Researcher: The target is excinuclease ABC subunit C from Candidatus Giovannonibacteria: MYFVYVLQSQKDGIIHIGSTGNVEKRLLAHNAGKVSYTKHKKPWQLIYREEVRDKHRAFSLERFYKTPQGQSILKKKIESKSQA

The starting antibody Fv, with heavy (HC) and light (LC) chains each numbered sequentially, is: VH: QVQLQQSGDDLVKPGASVKLSCKASGYTFNSLTMDWIKQRPGQGLEWIGRINLKNGNTYYNEIFKGKATLTVDISSSTAYIQLSSLSSEDSAVYFCARSDSFTPALLYWGQGTSVTVSS VL: DIQMTQSPASLSASVGETVTITCRTSGDIDGSLAWYQQKQGKSPQLLVYNADILADGVPSRFSGSGSVTQYTLKISSLQPEDFGNYYCQHHYDLYWTFGGGTKVEIK

Modelled complex:
């Protein structure tokens, strides 16, 4: 079981999109400064996660969400969950 | 629609202070911050700093530390910049600007406030 | 801090020409670069972010490219409304920096 997740930097408000088998462990790694791409903007808050059947599909969905079309869809998904 | 409405232009004397405002209205997706940018006449853009509109935490360009103070009124979604010990080098247009959280760049800009420091 | 060197400082071109503006960074910014257009007396407008992603509503004659420490804005088939100032800006870390600007003038 894999996940696509979205983090928001608490310092500049920008998001990071990633995929992982363990969201809690991955979030801790980001906030410990152990990921070079995100260490400059820690701390990070998890604002969204989505379960995906396998690693390959999670990676493909992550790439899609990084496109303008994917971002539009992801924004709607995040908004739907925050209203719940 | 997203709008950043800035306060009116100011004419001030050397050595004084001025406080400029930027009121955010309209929806921005999970936007947390407001940035401030200085532009002297005929010159380029200088990033002054950023304030988190939820908690008031600030991040400054080193050259503006001691010159600029960023604050926020969270309840009114209004950000402020105070400029102290004004000199002719502080005469500029000051912009507030804001990102959408998915667009890591300054997507929304205020109209700018002109500050003129004259004797 | 990451320093930005933008070139050229100015250029003259005719309508219909293609122009290229370059932004060099003092360190690897992993594509975290934006381009802005500013017309005289107006606020800047975002053109490109993440090096090569066009902002909504930006004409396709604008394109961004580059990686690591060298980034390029290309304006194909210049139109009268494209004359003005252009700025690069990195968004790699918390402390954002603008390039010095490029003035694009009518030849």
């Amino acid at each position: 079981m894999y996940f696509v997740y979205v983090l928001q930097s608490q310092k500049d408000g920008i998001i990071h999109i990633g995929s992982t088998g363990n969201v809690e462990k991955r979030l801790l790694a980001h906030n410990a400064g152990k990921v070079s791409y995100t260490k400059h903007k820690k701390p990070w808050q998890l604002i969204y996660r989505e379960e995906v059947r396998d690693k390959h599909r999670a990676f493909s969905l992550e790439r899609f969400y990084k496109t303008p079309q994917g971002q539009s869809i992801l924004k709607k998904k995040i908004e739907s969950k925050s209203q719940a | 629609q997203v709008q950043l409405q800035q306060s009116g232009d100011d004419l001030v004397k050397p050595g004084a202070s001025v406080k400029l405002s930027c009121k955010a209205s309209g929806y921005t997706f999970n936007s947390l911050t407001m940035d401030w940018i200085k532009q002297r006449p005929g010159q380029g853009l200088e990033w002054i700093g950023r304030i988190n509109l939820k908690n008031g935490n600030t991040y400054y360009n080193e050259i503006f530390k001691g010159k600029a103070t960023l604050t926020v009124d969270i309840s009114s979604s209004t950000a402020y910049i105070q400029l102290s010990s004004l000199s002719s080098e502080d005469s500029a247009v000051y912009f507030c600007a804001r990102s959408d959280s998915f667009t890591p760049a300054l997507l929304y800009w205020g109209q700018g406030t002109s500050v003129t420091v004259s004797s | 801090d990451i320093q930005m060197t933008q070139s050229p400082a100015s250029l003259s071109a005719s309508v219909g020409e293609t122009v290229t503006i370059t932004c060099r960074t003092s360190g690897d910014i992993d594509g975290s670069l934006a381009w802005y257009q500013q017309k005289q007396g107006k606020s800047p407008q975002l053109l490109v972010y993440n090096a090569d992603i066009l902002a909504d509503g930006v004409p396709s004659r604008f394109s961004g490219s580059g990686s690591v420490t060298q980034y390029t804005l290309k304006i194909s088939s210049l139109q009268p409304e494209d004359f003005g100032n252009y700025y690069c800006q990195h968004h790699y870390d918390l402390y954002w920096t603008f390039g010095g600007g490029t003035k694009v003038e009518i030849k």

Modeller: All structures and outcomes here come from comparing computed predictions, not from measurements.

Researcher: The first round puts histidine in place of HC Phe102 and methionine in place of HC Thr103. What happens?

Modeller: In CDR-H3, Phe102 nestles against the target's Ile15, Gln71, Leu74, Lys75 and Ile78, while Thr103 grazes Ile14. The modelled interface deteriorates sharply. No reliable pose emerges. Histidine may be too polar for that largely hydrophobic patch, though methionine could contribute.

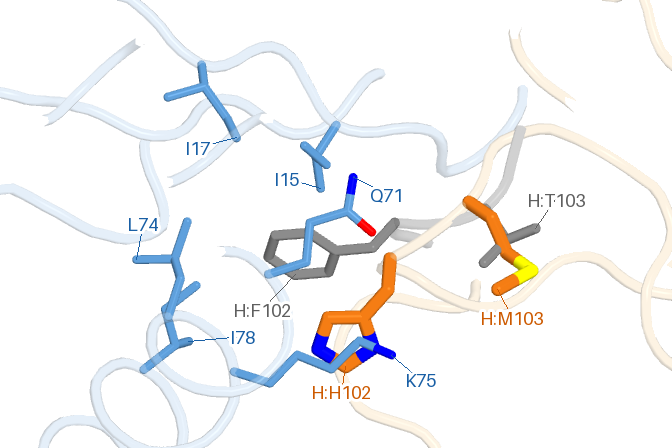
Histidine in place of HC Phe102 and methionine in place of HC Thr103, overlaid on the earlier pose near target Ile15 and Leu74, with old side chains gray, new ones orange and target residues blue. Dashes in these pictures mark polar contacts in a single prediction; the discussion ignores those that don't recur across predictions.

Researcher: What about tyrosine in place of HC Thr33, tryptophan in place of LC His91 and aspartate in place of LC Leu94?

Modeller: Thr33 touches target Asp12, the His91 backbone hydrogen-bonds to target Lys41, and Leu94 meets target Lys11, Asp12 and Lys41. This is predicted to impair binding. The placement is uncertain, but larger rings might crowd these target loops, and aspartate might repel Asp12.

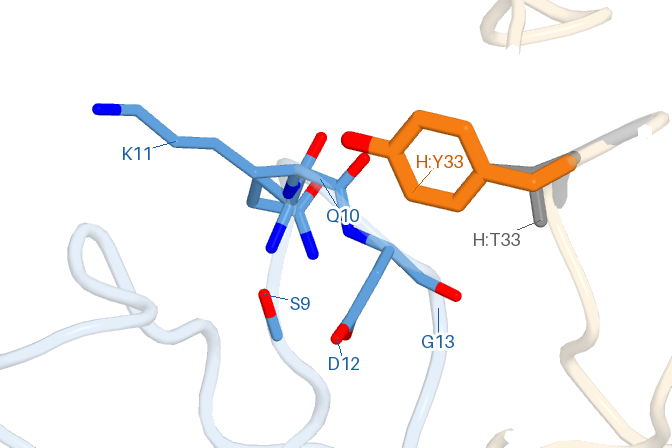
Tyrosine in place of HC Thr33, overlaid on the earlier pose near target Lys11 and Asp12.

Researcher: And valine in place of HC Tyr27, leucine in place of HC Phe29 and glutamine in place of HC Leu32?

Modeller: In CDR-H1, Tyr27 hydrogen-bonds to target Glu79, Phe29 rests on target Lys75, Ile78 and Glu79, and Leu32 on target Gln8 and Gly13. Predicted binding is about unchanged. Valine has no lasting contact, leucine grazes Glu79, and glutamine brushes Gln8 and Asp12, suggesting the original contacts are dispensable.

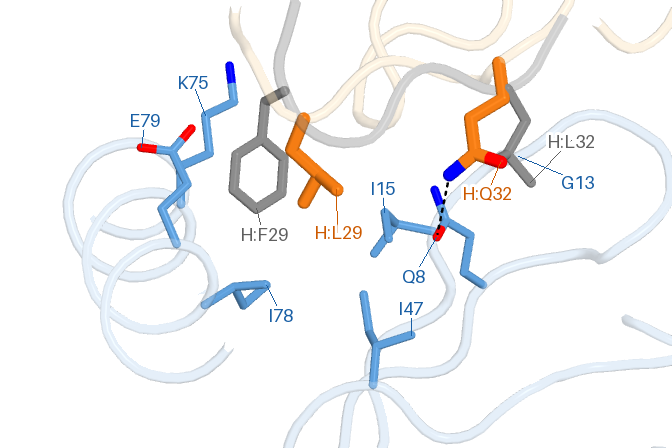
Glutamine in place of HC Leu32 and leucine in place of HC Phe29, near target Gln8 and Glu79.

Researcher: Next comes valine in place of HC Leu32, asparagine in place of HC Phe102 and valine in place of LC Ile53.

Modeller: Leu32 lies against target Gln8 and Gly13, Phe102 covers the patch around target Ile15, and Ile53 skims target Lys66 and Pro68. The predicted loss is large, with no dependable pose. I suspect the missing aromatic ring, although it is not isolated.

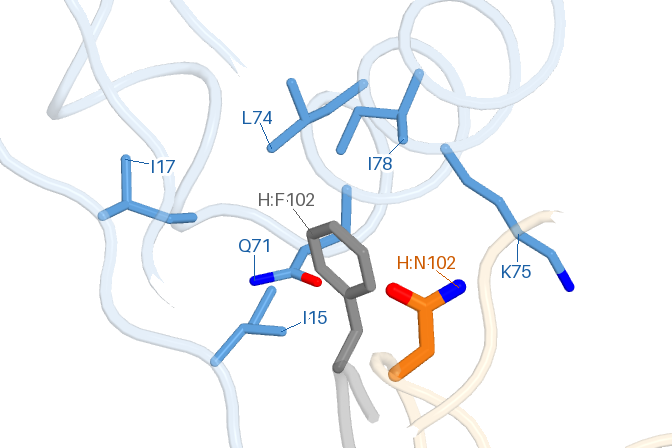
Asparagine in place of HC Phe102, near target Ile15, Leu74 and Ile78.

Researcher: How do glycine in place of HC Leu32 and leucine in place of HC Phe102 fare?

Modeller: These again alter the contacts at target Gln8 and Gly13 and around Ile15. The modelled interface deteriorates severely, leaving the pose unresolved. Hydrophobicity alone may not replace the ring's shape, but glycine could also loosen CDR-H1.

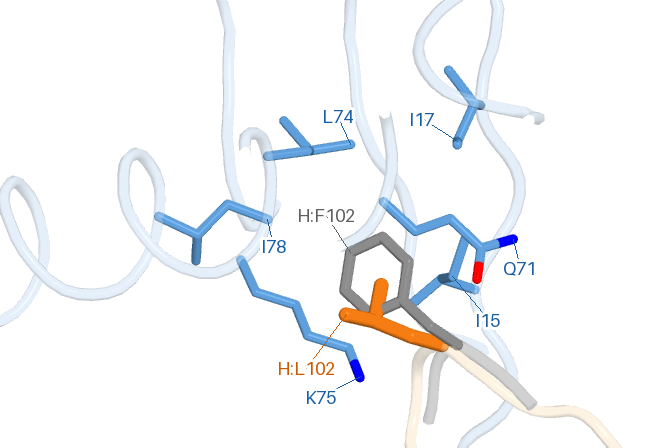
Leucine in place of HC Phe102, overlaid on the earlier pose near target Ile15 and Leu74.

Researcher: What of arginine in place of HC Tyr27, tyrosine in place of HC Asn30 and lysine in place of LC Asp93?

Modeller: Tyr27 hydrogen-bonds to target Glu79 and the Asn30 backbone to target Gln8, while Asp93 leans on target His40. The modelled interface holds level. Arginine finds no steady partner and tyrosine only brushes Gln8. Lysine still meets His40, so that contact seems not to require a negative charge.

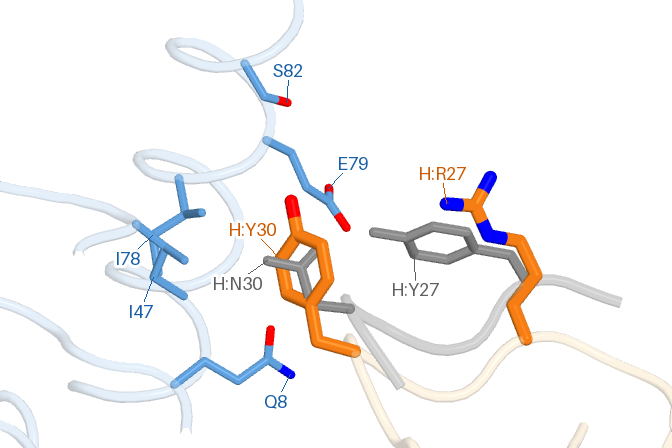
Tyrosine in place of HC Asn30 and arginine in place of HC Tyr27, near target Gln8 and Glu79.

Researcher: In CDR-H2, what about histidine in place of HC Arg50, glutamate in place of HC Asn52 and lysine in place of HC Tyr59?

Modeller: Arg50 touches target Asp12, Asn52 hydrogen-bonds to the target's Gln10 backbone, and Tyr59 lies against target Lys11. The result is a predicted loss. Without a trustworthy pose, I can only infer that the new charges suit Lys11 and Asp12 poorly.

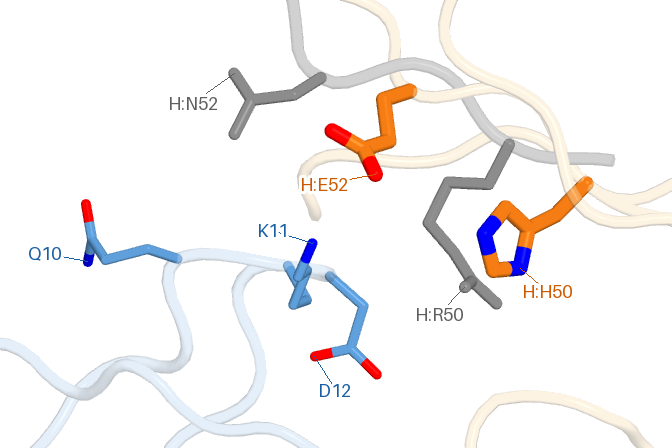
Glutamate in place of HC Asn52 and histidine in place of HC Arg50, near target Gln10, Lys11 and Asp12.

Researcher: And tyrosine in place of HC Phe29 with tryptophan in place of HC Asp100?

Modeller: Phe29 sits on the target helix at Lys75, Ile78 and Glu79, and Asp100 forms a salt bridge with that Lys75. The pair is predicted to impair binding. New contacts are unclear, but tryptophan cannot form the bridge, which is a plausible cause.

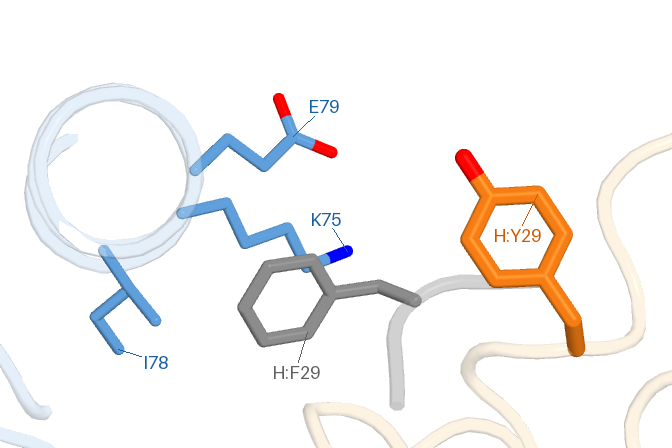
Tyrosine in place of HC Phe29, overlaid on the earlier pose near target Lys75, Ile78 and Glu79.

Researcher: This round has serine in place of HC Phe29, serine in place of HC Thr33 and isoleucine in place of HC Thr103.

Modeller: Phe29 contacts that same helix, Thr33 meets target Asp12, and Thr103 skims target Ile14. Predicted binding stays much the same. Ser29 loses hold of the helix, Ser33 only grazes Asp12, and Ile103 brushes target Ile14 and Gln71. The ring at HC position 29 again looks optional.

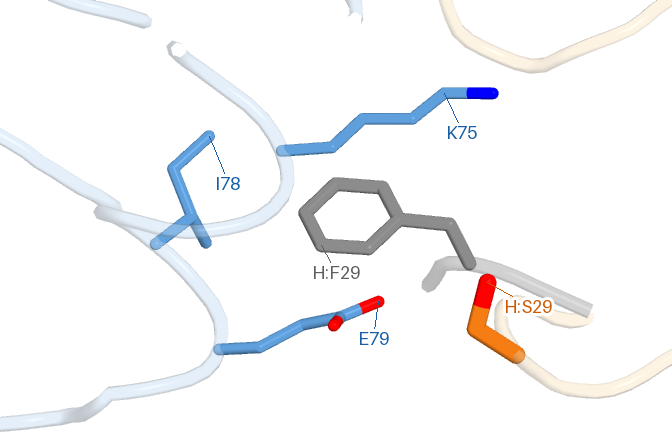
Serine in place of HC Phe29, near target Lys75, Ile78 and Glu79.

Researcher: What follows from threonine in place of HC Asn30, valine in place of HC Ser101 and phenylalanine in place of LC Tyr92?

Modeller: The Asn30 backbone bonds to target Gln8, Ser101 pairs backbone to backbone with target Ile15, and Tyr92 rests on target His40. The modelled interface deteriorates, and no pose is convincing. Branched valine might disturb the pairing with the target strand, though the other mutations may contribute.

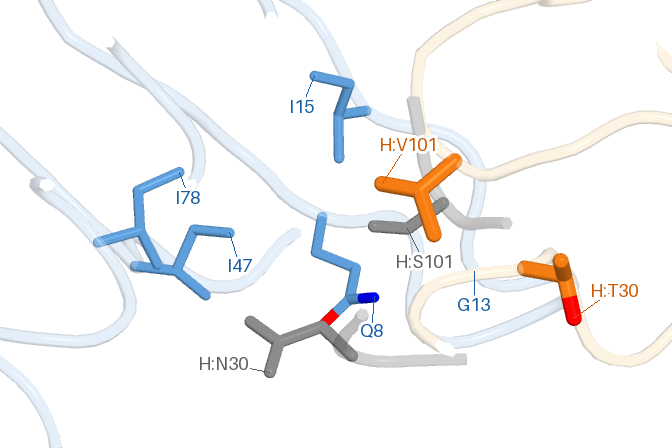
Valine in place of HC Ser101 and threonine in place of HC Asn30, near target Gln8 and Ile15.

Researcher: How about valine in place of HC Tyr59, glutamate in place of HC Asp100 and tryptophan in place of HC Pro104?

Modeller: Tyr59 touches target Lys11, Asp100 bridges to target Lys75, and Pro104 covers target Ile14. There is no clear predicted gain or loss, so the starting design remains the current lead. Valine loses Lys11, glutamate keeps the bridge, and tryptophan reaches Ile14 and Ile15. Added and lost contacts may offset each other.

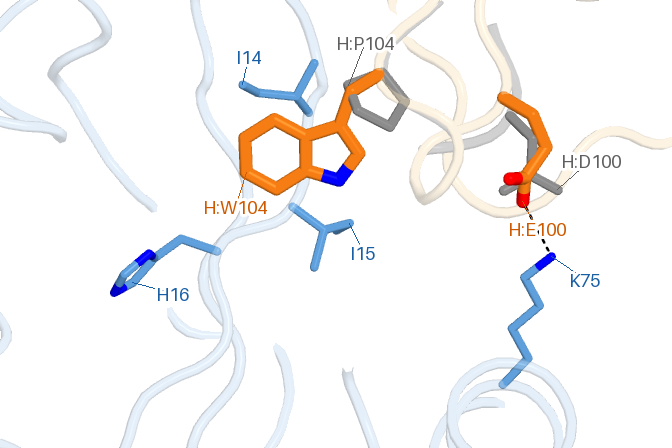
Tryptophan in place of HC Pro104 and glutamate in place of HC Asp100, near target Ile14, Ile15 and Lys75.

Researcher: And methionine in place of HC Thr33, alanine in place of HC Ser99 and glutamate in place of HC Asp100?

Modeller: Thr33 meets target Asp12, Ser99 grazes target Ile14, and Asp100 pairs with target Lys75. The modelled interface improves, making this the current lead. Those contacts persist, while the HC Leu32 backbone and HC Asn52 gain hydrogen bonds to the target backbone at Asp12 and Lys11, respectively. A better fit against that loop may explain it, though no mutation earns credit alone.

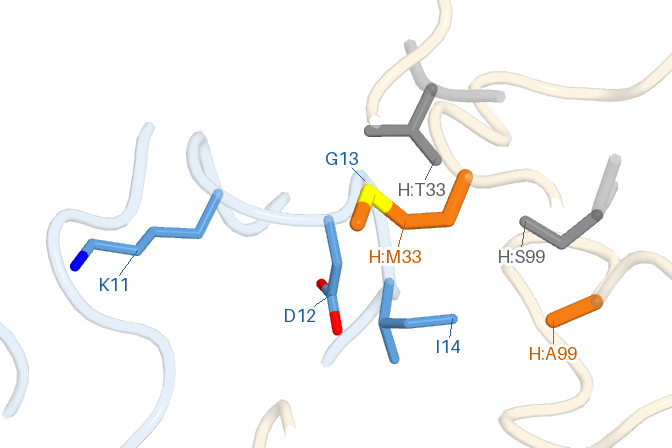
Methionine in place of HC Thr33 and alanine in place of HC Ser99, near target Asp12 and Ile14.

Researcher: On that lead, what about threonine in place of HC Asn30, arginine in place of HC Glu100 and valine in place of HC Ser101?

Modeller: Asn30 now rests on target Gln8, Glu100 bridges to target Lys75, and Ser101 hydrogen-bonds to the target backbone at Gly13 and Ile15. This is predicted to impair binding greatly. The geometry is unresolved, but arginine probably repels Lys75, and valine lacks the hydroxyl that bonds to Gly13.

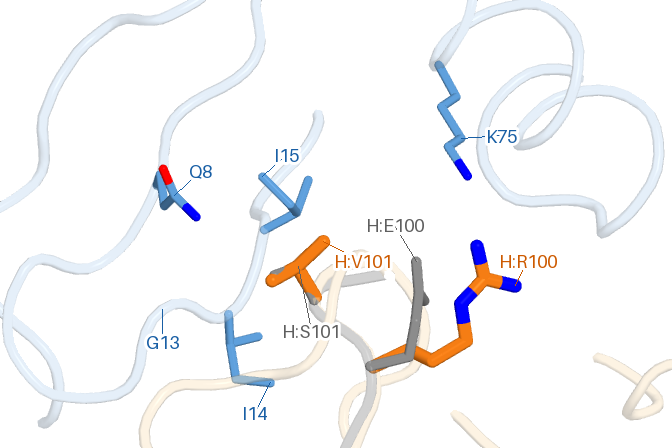
Valine in place of HC Ser101 and arginine in place of HC Glu100, near target Gly13, Ile15 and Lys75.

Researcher: What does threonine in place of HC Asn30 do alongside proline in place of HC Leu32?

Modeller: Asn30 touches target Gln8, while Leu32 lies against target Asp12 and Gly13, bonding backbone to backbone with Asp12. A predicted gain makes this the current lead. Threonine has no stable contact. Proline keeps the packing without that bond, and HC Ser31 now hydrogen-bonds to the Asp12 backbone. Proline may stiffen CDR-H1 in a useful shape. Threonine's presence here also points toward HC Val101 in the earlier losses they share.

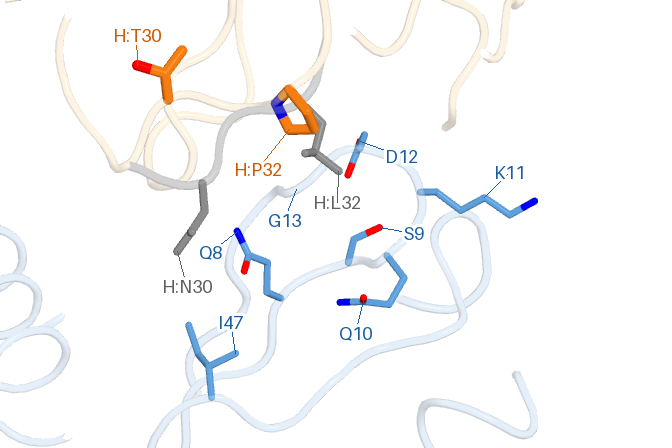
Proline in place of HC Leu32 and threonine in place of HC Asn30, near target Gln8, Asp12 and Gly13.

Researcher: And glycine in place of HC Ala105, serine in place of LC Asp93 and serine in place of LC Trp96?

Modeller: Of these, only Asp93 steadily touches the target, at His40. The combination is predicted to improve binding and becomes the current lead. Ser93 keeps that contact, the others still have none, and HC Pro32 loses its packing against target Gly13. The contacts do not explain this gain.

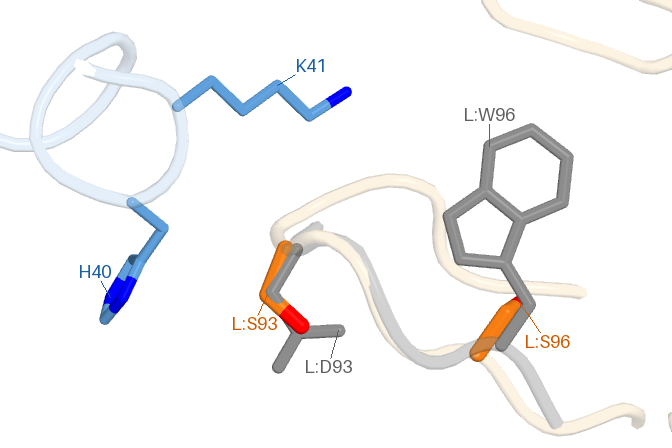
Serine in place of LC Asp93 and serine in place of LC Trp96, with target His40 and Lys41.

Researcher: Which design is best overall?

Modeller: The current lead, a large predicted gain over the start, carries HC Thr30, Pro32, Met33, Ala99, Glu100 and Gly105, plus LC Ser93 and Ser96. Its sequence is: VH: QVQLQQSGDDLVKPGASVKLSCKASGYTFTSPMMDWIKQRPGQGLEWIGRINLKNGNTYYNEIFKGKATLTVDISSSTAYIQLSSLSSEDSAVYFCARAESFTPGLLYWGQGTSVTVSS VL: DIQMTQSPASLSASVGETVTITCRTSGDIDGSLAWYQQKQGKSPQLLVYNADILADGVPSRFSGSGSVTQYTLKISSLQPEDFGNYYCQHHYSLYSTFGGGTKVEIK

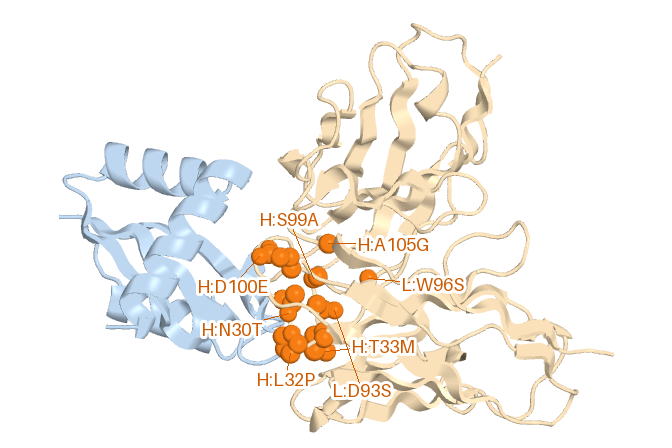
The whole final complex, with the target pale blue, the binder pale orange and side chains that differ from the start as orange spheres.

Researcher: What does this target want from a binder?

Modeller: The predictions favor a CDR-H3 with an acidic residue at HC position 100 for target Lys75, a small serine at HC 101 bonding to the target strand at Gly13 and Ile15, and phenylalanine at HC 102 against target Ile15, Ile17 and Leu74.

Around target Lys11 and Asp12, they favor hydrogen bonds to the backbone from HC Ser31 and Asn52, with nonpolar packing from HC Pro32, HC Met33 and LC Leu94. The light chain adds hydrogen bonds from LC Asp30 and Asn50 to target Tyr37, LC Tyr92 to target His40, and the LC His91 backbone to target Lys41.

HC positions 27 and 29 appear tolerant. Since the mutations come in groups, the cautions are inferences: avoid replacing HC Phe102, removing the negative charge at HC 100, putting valine at HC 101, or adding acidic side chains beside target Asp12.